An antibody Fv against a GntR-type domain

An arginine at the end of a helix, just past an aspartate, marks this site on the HTH gntR-type domain-containing protein of Dactylosporangium siamense. Every structure and binding outcome here is computed, not measured.

Target: MSLHIYLAGMVDPDGPIPVYVQIADIIQQRIEAGELQPNRPIPSELALQQEFGVARGTARRAVELLRDRGLVFTVPQRGTFVVDGPPRHQ

Starting Fv: VH: QVQLQESGPGLVKPSQTLSLSCTVSGGSITTHSRRWSWIRQYPGKGLEWIGYIIYEGYPRYNPSLKSRITISQHTSENQFSLKLNSVTVADTAVYYCARARLGGYGTSYLDIWGQGTMVTVSS VL: QSVLTQPPSASGSPGQSVTISCTGTSSNIGRYNSVSWYQHHPGKAPKLIISEVSKRPSGVPDRFSGSKSGNTASLTVSGLQAEDEAEYYCSSTGRYNRIVFGGGTKLTVL

Predicted complex (target, then binder):
């Protein structure tokens, strides 16, 4: 069994992986762990900016990537929500 | 203008792996907010979504086929591919590659399709 | 069985209007504007004619229109022409971010 050790709320701006990808991966892991439930919101772009200390554009690109992956969907004026579907590992 | 073209063998024997490629011209498969998709059409009947891959190389599959599908990205050739394992006669279909665009509310729509390639599974 | 229900056939004479229905559920049609329509002439690539219920891509004649009421989407082809004879498929990407299709409608121009 692999142990995943994450630095909570931390991104590596100097590494080879773009920061917005790192944010998307962290949010995906929260979805897969059940911390973010289907049909419930993910943190807003503002909340992501505040949590990760990033520019608005970086937070927006992270959410865009999560949408592209098919993990979330956006409802205008209400937020971005986790897709309601079967568990990824079940 | 973006165009898509399927290629691969038209005849596959039962239990073998179906392998198809889709060549994209007039655009890049690394374009964000695009889902590079596979769809199939059964003889004389309807369409079934197989799955897609995005610029990052992240695939998503139809759950009914998930255990048998691999969709891969080949960025140097501007291609994406479908492998479907352990085929049976039920997998006989016209296979299309297509590009999906994202709309509001998480919607997507297939705005460009290839011509399709007939794949027959037969002994 | 198709996830979305379409009539298997429809017909009209040149110049008339024909409406093709696509019925699903709240999760794939009713809640969101996710319906697309595709025109398919045999032997050719399918063509997107309507997206997001009612949006018409550039190059699609304005005699094609789309709408939705409750869990039923509709494609209307007005001013029917011979080249409109084709199979028409609806699709949706409701919940689960999956694409599902209707069974198709063969439109015949009399």
């Amino acid at each position: 069994m692999s142990l995943h050790i994450y630095l909570a709320g931390m991104v590596d701006p100097d590494g080879p992986i773009p920061v917005y990808v790192q944010i998307a991966d962290i949010i995906q892991q929260r979805i897969e762990a059940g911390e973010l439930q289907p049909n419930r919101p993910i943190p807003s772009e503002l909340a992501l900016q505040q949590e990760f200390g990033v520019a608005r554009g970086t937070a927006r690109r992270a959410v865009e990537l999560l949408r592209d992956r098919g993990l979330v969907f956006t409802v205008p004026q209400r937020g971005t929500f986790v897709v309601d579907g079967p568990p990824r590992h079940q | 203008q973006v165009q898509l073209q399927e290629s691969g063998p038209g005849l596959v024997k039962p239990s073998q792996t179906l392998s198809l490629s889709c060549t994209v011209s007039g655009g890049s498969i690394t374009t964000h907010s695009r889902r590079w998709s596979w769809i199939r059409q059964y003889p004389g009947k309807g369409l079934e979504w197989i799955g897609y891959i995005i610029y990052e190389g992240y695939p998503r599959y139809n759950p009914s086929l998930k255990s048998r599908i691999t969709i891969s990205q080949h960025t140097s050739e501007n291609q994406f591919s479908l492998k479907l394992n352990s085929v049976t006669v039920a997998d006989t279909a016209v296979y299309y590659c297509a590009r999906a665009r994202l709309g509001g509310y998480g919607t997507s729509y297939l705005d460009i399709w290839g011509q399709g390639t007939m794949v027959t599974v037969s002994s | 069985q198709s996830v979305l229900t379409q009539p298997p056939s429809a017909s009209g004479s040149p110049g008339q209007s024909v409406t093709i229905s696509c019925t699903g559920t709240s999760s794939n049609i009713g809640r969101y504007n996710s319906v697309s329509w595709y025109q398919h002439h045999p032997g050719k690539a399918p063509k997107l004619i309507i997206s997001e219920v009612s949006k018409r891509p550039s190059g699609v004649p304005d005699r094609f229109s789309g709408s939705k009421s409750g869990n039923t989407a509709s494609l209307t082809v007005s001013g029917l022409q011979a080249e409109d004879e084709a199979e028409y498929y609806c699709s949706s990407t409701g919940r689960y971010n999956r694409i599902v299709f209707g069974g198709g409608t063969k439109l015949t121009v009399l």

H: and L: mark the antibody's heavy and light chains, each numbered sequentially; unprefixed residues are the target's. Each mutant is compared with the baseline, the best design so far.

H:G106 grazes F73, L:R95 forms a salt bridge with D84, and L:N97 hydrogen-bonds to the G70 backbone. Do H:G106->L, L:R95->S and L:N97->W together sacrifice predicted binding strength? Yes, heavily. No reliable pose emerges. Added bulk or lost polar contacts could be responsible.

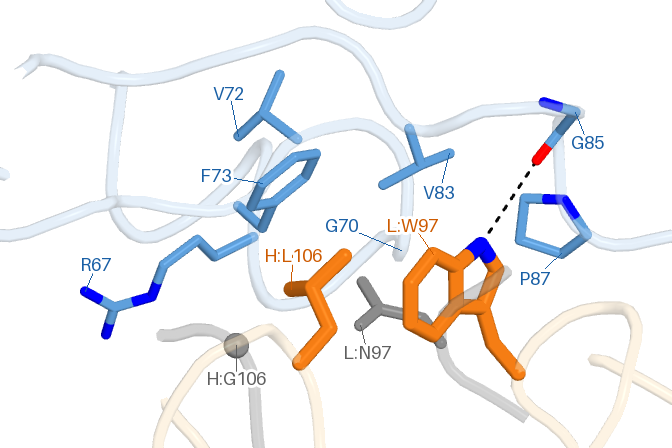
L:N97->W and H:G106->L near G70, F73 and V83, with old side chains gray, new ones orange and target residues blue. In every panel, a dashed line is a polar contact in that particular model; the discussion ignores those that don't recur across predictions.

H:Y52 hydrogen-bonds to the R69 backbone. Tighter or looser predicted binding after H:Y52->R? Much looser. Arginine keeps that bond, but H:R60 loses its bond to G70 and H:L102 its packing on D68. A positive charge between R69 and the antibody's own arginines may be unwelcome.

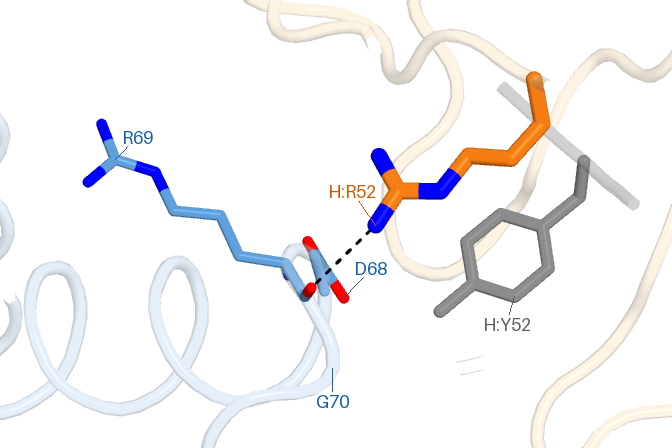
H:Y52->R beside D68, R69 and G70.

H:Y58 rests against R69, and L:Y32 brushes F73. Would you expect H:Y58->N with L:Y32->F to loosen the modelled hold? Yes, it loosens. Phenylalanine packs on F73, but asparagine hardly reaches R69. Losing the ring at H:58 may outweigh the gain.

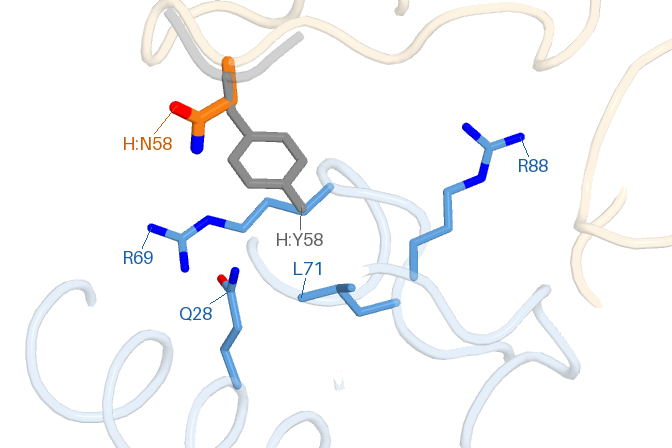
H:Y58->N with Q28, R69 and L71.

H:R35 hydrogen-bonds to the backbones of R67 and D68. Does H:R35->Q sacrifice predicted strength? Yes. Glutamine holds only D68, though H:Y52 adds a bond there. Arginine's reach and charge probably suit the carbonyls exposed at a helix end.

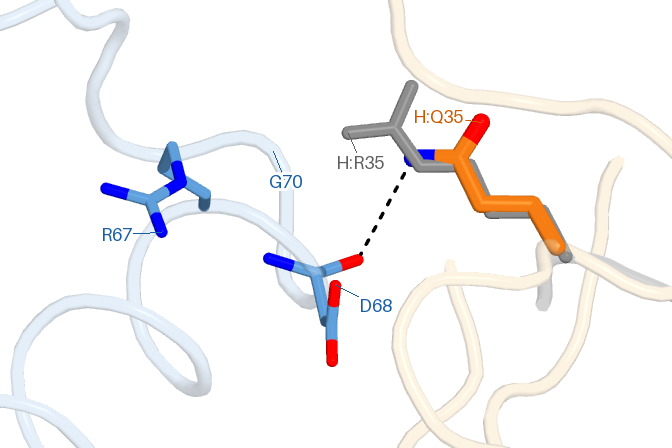
H:R35->Q with R67, D68 and G70.

H:Y105 pairs backbone to backbone with T74 and lies against V75 and P76. Tighter or looser after H:Y105->M? Neither, really, in the prediction, so the baseline stays. Methionine keeps only the V75 contact, suggesting that the ring contributes little.

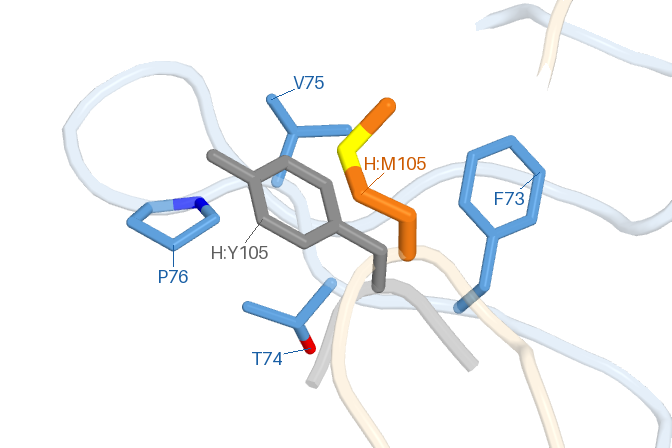
H:Y105->M along T74, V75 and P76.

H:I54 packs against D68 and R69. Would you expect H:I54->T to loosen the hold? Yes, the predicted hold loosens sharply, with no dependable pose. Smaller, polar threonine probably covers the carbon portions of these charged residues poorly.

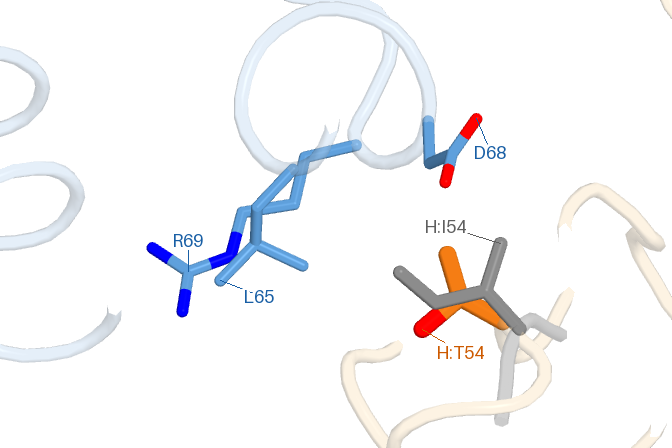
H:I54->T near L65, D68 and R69.

L:Y32 only skims F73. Does L:Y32->H sacrifice strength? No, predicted strength is about preserved, and the baseline stands. Histidine makes no lasting contact and H:L102 slips off D68, but tyrosine apparently had little to lose.

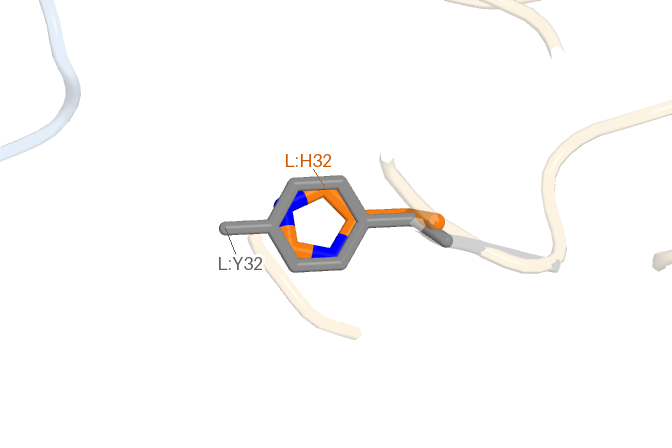
L:Y32->H, with the old binder laid onto the new pose and no target residue close enough to draw.

H:Y58 lies on R69, while L:Y96 covers D84, G85 and P86. Tighter or looser predicted binding after H:Y58->Q with L:Y96->V? Far looser, with no credible pose. Two broad rings vanish at once, so their shares cannot be separated.

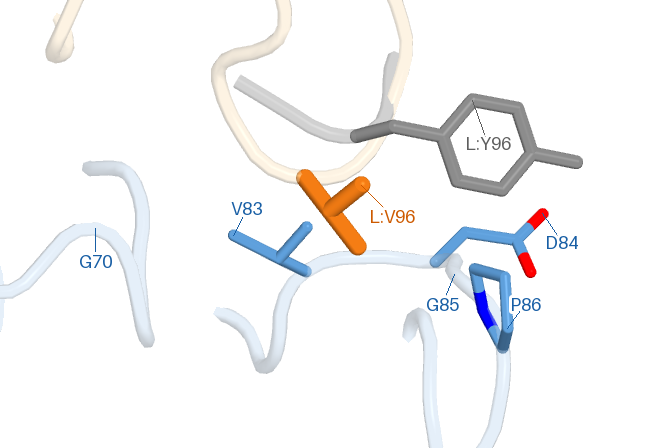
L:Y96->V near D84, G85 and P86, with the mutant laid onto the baseline's pose.

Would you expect H:Y58->L alone, replacing the ring against R69, to loosen the modelled hold? Yes, greatly. The complex cannot be placed reliably. Hydrophobicity seems insufficient here: a flat aromatic face can lie along arginine as leucine, asparagine and glutamine cannot.

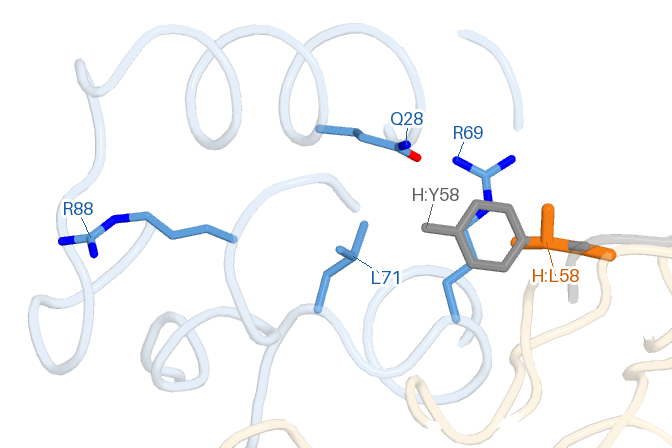
H:Y58->L with Q28, R69 and L71.

L:Y32 sits at the edge of F73, and L:N97 touches G70 and bonds to its backbone. Do L:Y32->W and L:N97->M sacrifice predicted strength? No, strength improves, and this pair becomes the baseline. Both new residues pack on F73, and methionine also reaches V83. Covering this hydrophobic patch likely outweighs the lost bonds, which include H:H32 to E64 and the L:R95 salt bridge to D84.

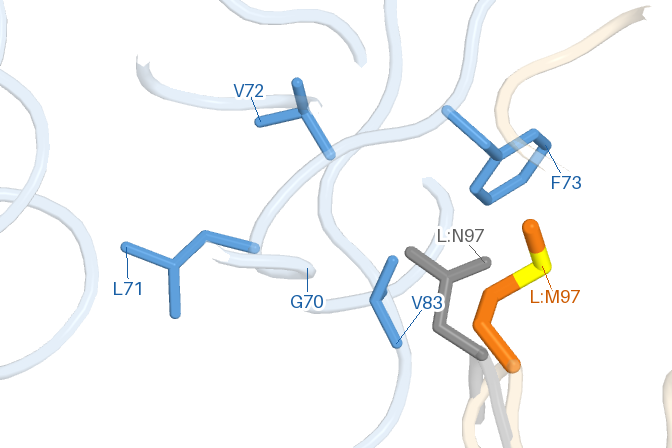
L:N97->M with G70, F73 and V83.

H:S33 bonds to D68, and H:R35 to the R67 and D68 backbones. Tighter or looser after H:S33->I with H:R35->Y? Much looser in the prediction, which finds no convincing pose. Tyrosine probably cannot reproduce arginine's bonds, and isoleucine may crowd D68.

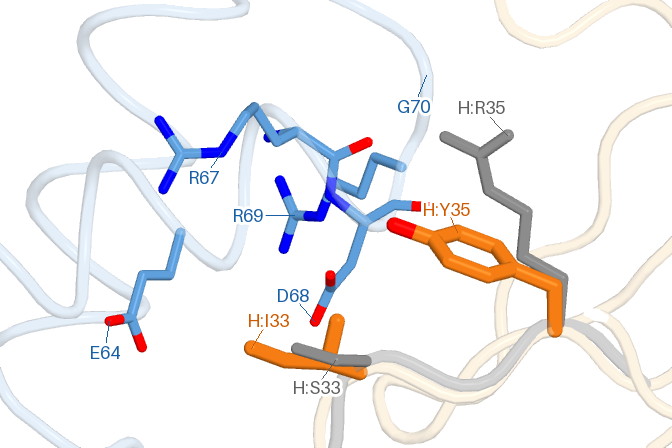
H:R35->Y and H:S33->I near R67 and D68, with the mutant laid onto the baseline's pose.

H:R60 now just grazes R69, G70 and L71, while L:Y96 still covers D84 through P86. Would you expect H:R60->L with L:Y96->H to loosen the modelled hold? Yes, it loosens. Leucine brushes R69 and R88; histidine bonds to the D84 backbone and stays against G85 and P86. These contacts do not clearly explain the loss.

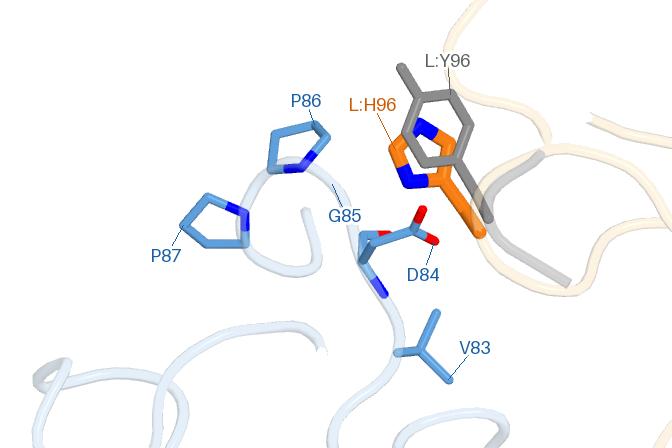
L:Y96->H alongside D84, G85 and P86.

H:E56 packs on L65 and forms a salt bridge with R69. Does H:E56->D sacrifice predicted strength? No, strength improves, and aspartate joins the baseline. Both contacts persist, while H:Y58 loses a bond to Q28. The contacts leave the gain unexplained, though a shorter acid may give up less flexibility on pairing.

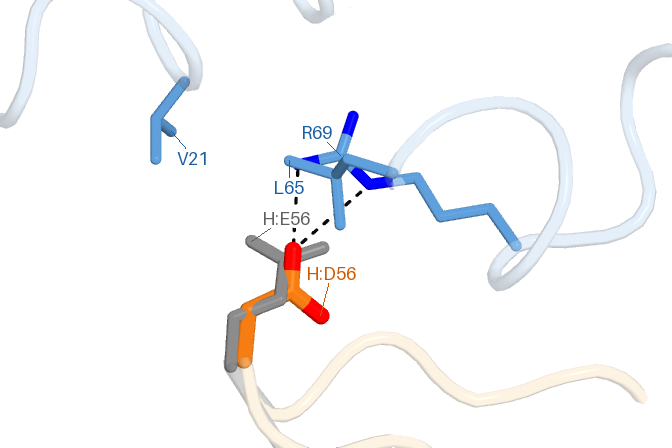
H:E56->D with V21, L65 and R69.

H:L102 packs on D68, H:Y105 runs along T74 through P76, and L:R31 hydrogen-bonds to N39. Tighter or looser predicted binding after H:L102->V, H:Y105->T and L:R31->L? Tighter, and all three enter the baseline. Valine only skims R67 and D68, threonine keeps the T74 backbone pairing, and leucine has no steady contact. H:G104 gains a backbone bond to R67, so smaller side chains may let the heavy chain's third loop settle better. No single mutation can take the credit.

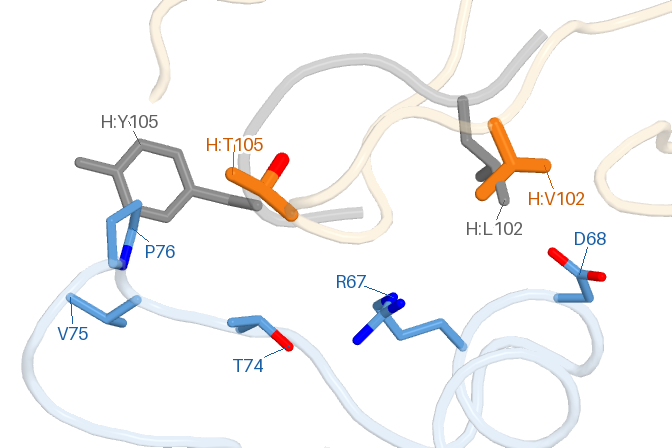
H:Y105->T and H:L102->V with R67, D68 and T74.

H:Y52 bonds to the R69 backbone, and H:D56 pairs with its charge. Would you expect H:Y52->R with H:D56->S to loosen the modelled hold? Yes, severely, leaving no trustworthy pose. Arginine at H:52 was already costly alone, and removing the acid probably worsens the charge balance.

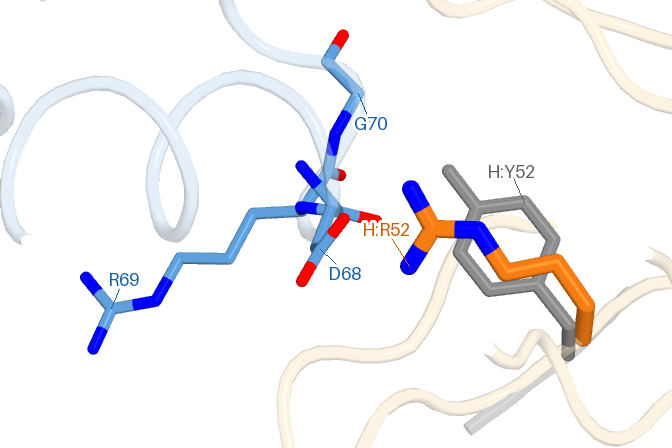
H:Y52->R near D68, R69 and G70, with the mutant laid onto the baseline's pose.

H:Y55 bonds to Y20 and packs on L65, beside the bridge from H:D56 to R69. Do H:Y55->Q and H:D56->T sacrifice predicted strength? Yes, a great deal. Glutamine merely brushes L65 and D68, and threonine packs on L65 but cannot form a salt bridge. Losing the ring, the charge or both could account for it.

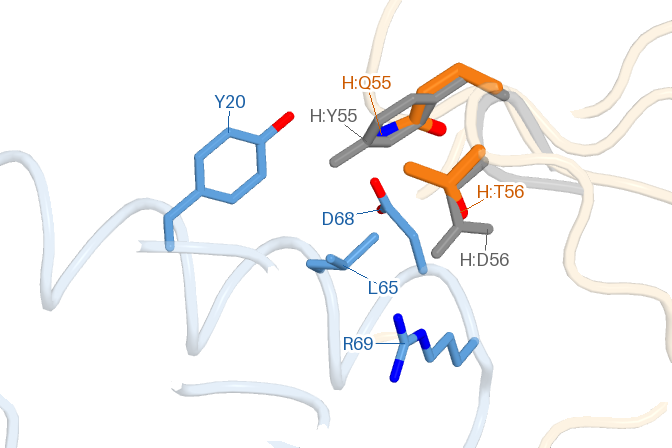
H:Y55->Q and H:D56->T with Y20, L65 and R69.

The best design carries H:E56->D, H:L102->V, H:Y105->T, L:R31->L, L:Y32->W and L:N97->M. It is predicted to bind far better than the start, with a confidently modelled interface.

Final Fv: VH: QVQLQESGPGLVKPSQTLSLSCTVSGGSITTHSRRWSWIRQYPGKGLEWIGYIIYDGYPRYNPSLKSRITISQHTSENQFSLKLNSVTVADTAVYYCARARVGGTGTSYLDIWGQGTMVTVSS VL: QSVLTQPPSASGSPGQSVTISCTGTSSNIGLWNSVSWYQHHPGKAPKLIISEVSKRPSGVPDRFSGSKSGNTASLTVSGLQAEDEAEYYCSSTGRYMRIVFGGGTKLTVL

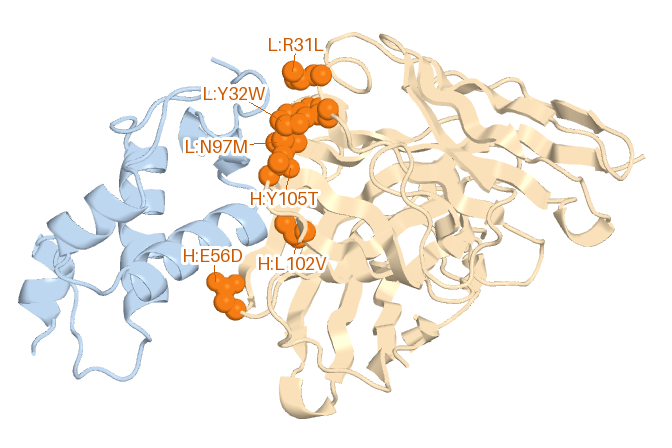
The whole final complex, target pale blue and binder pale orange, with side chains that differ from the start as orange spheres.

The predictions favor a binder that surrounds the helix end at R67, D68 and R69. They favor arginine at H:35 and tyrosine at H:52 for its backbone, isoleucine at H:54 against its side chains, and an aromatic ring at H:58 and a short acid at H:56 for R69. On evidence from combined mutations only, they also favor tryptophan at L:32 and methionine at L:97 over F73 and V83, serine at H:33 by D68, and tyrosines at H:55 on L65 and L:96 on D84 through P86. H:105 can do without its ring. They disfavor arginine at H:52, a small polar residue at H:54, and stripping the ring or the counter-charge from R69.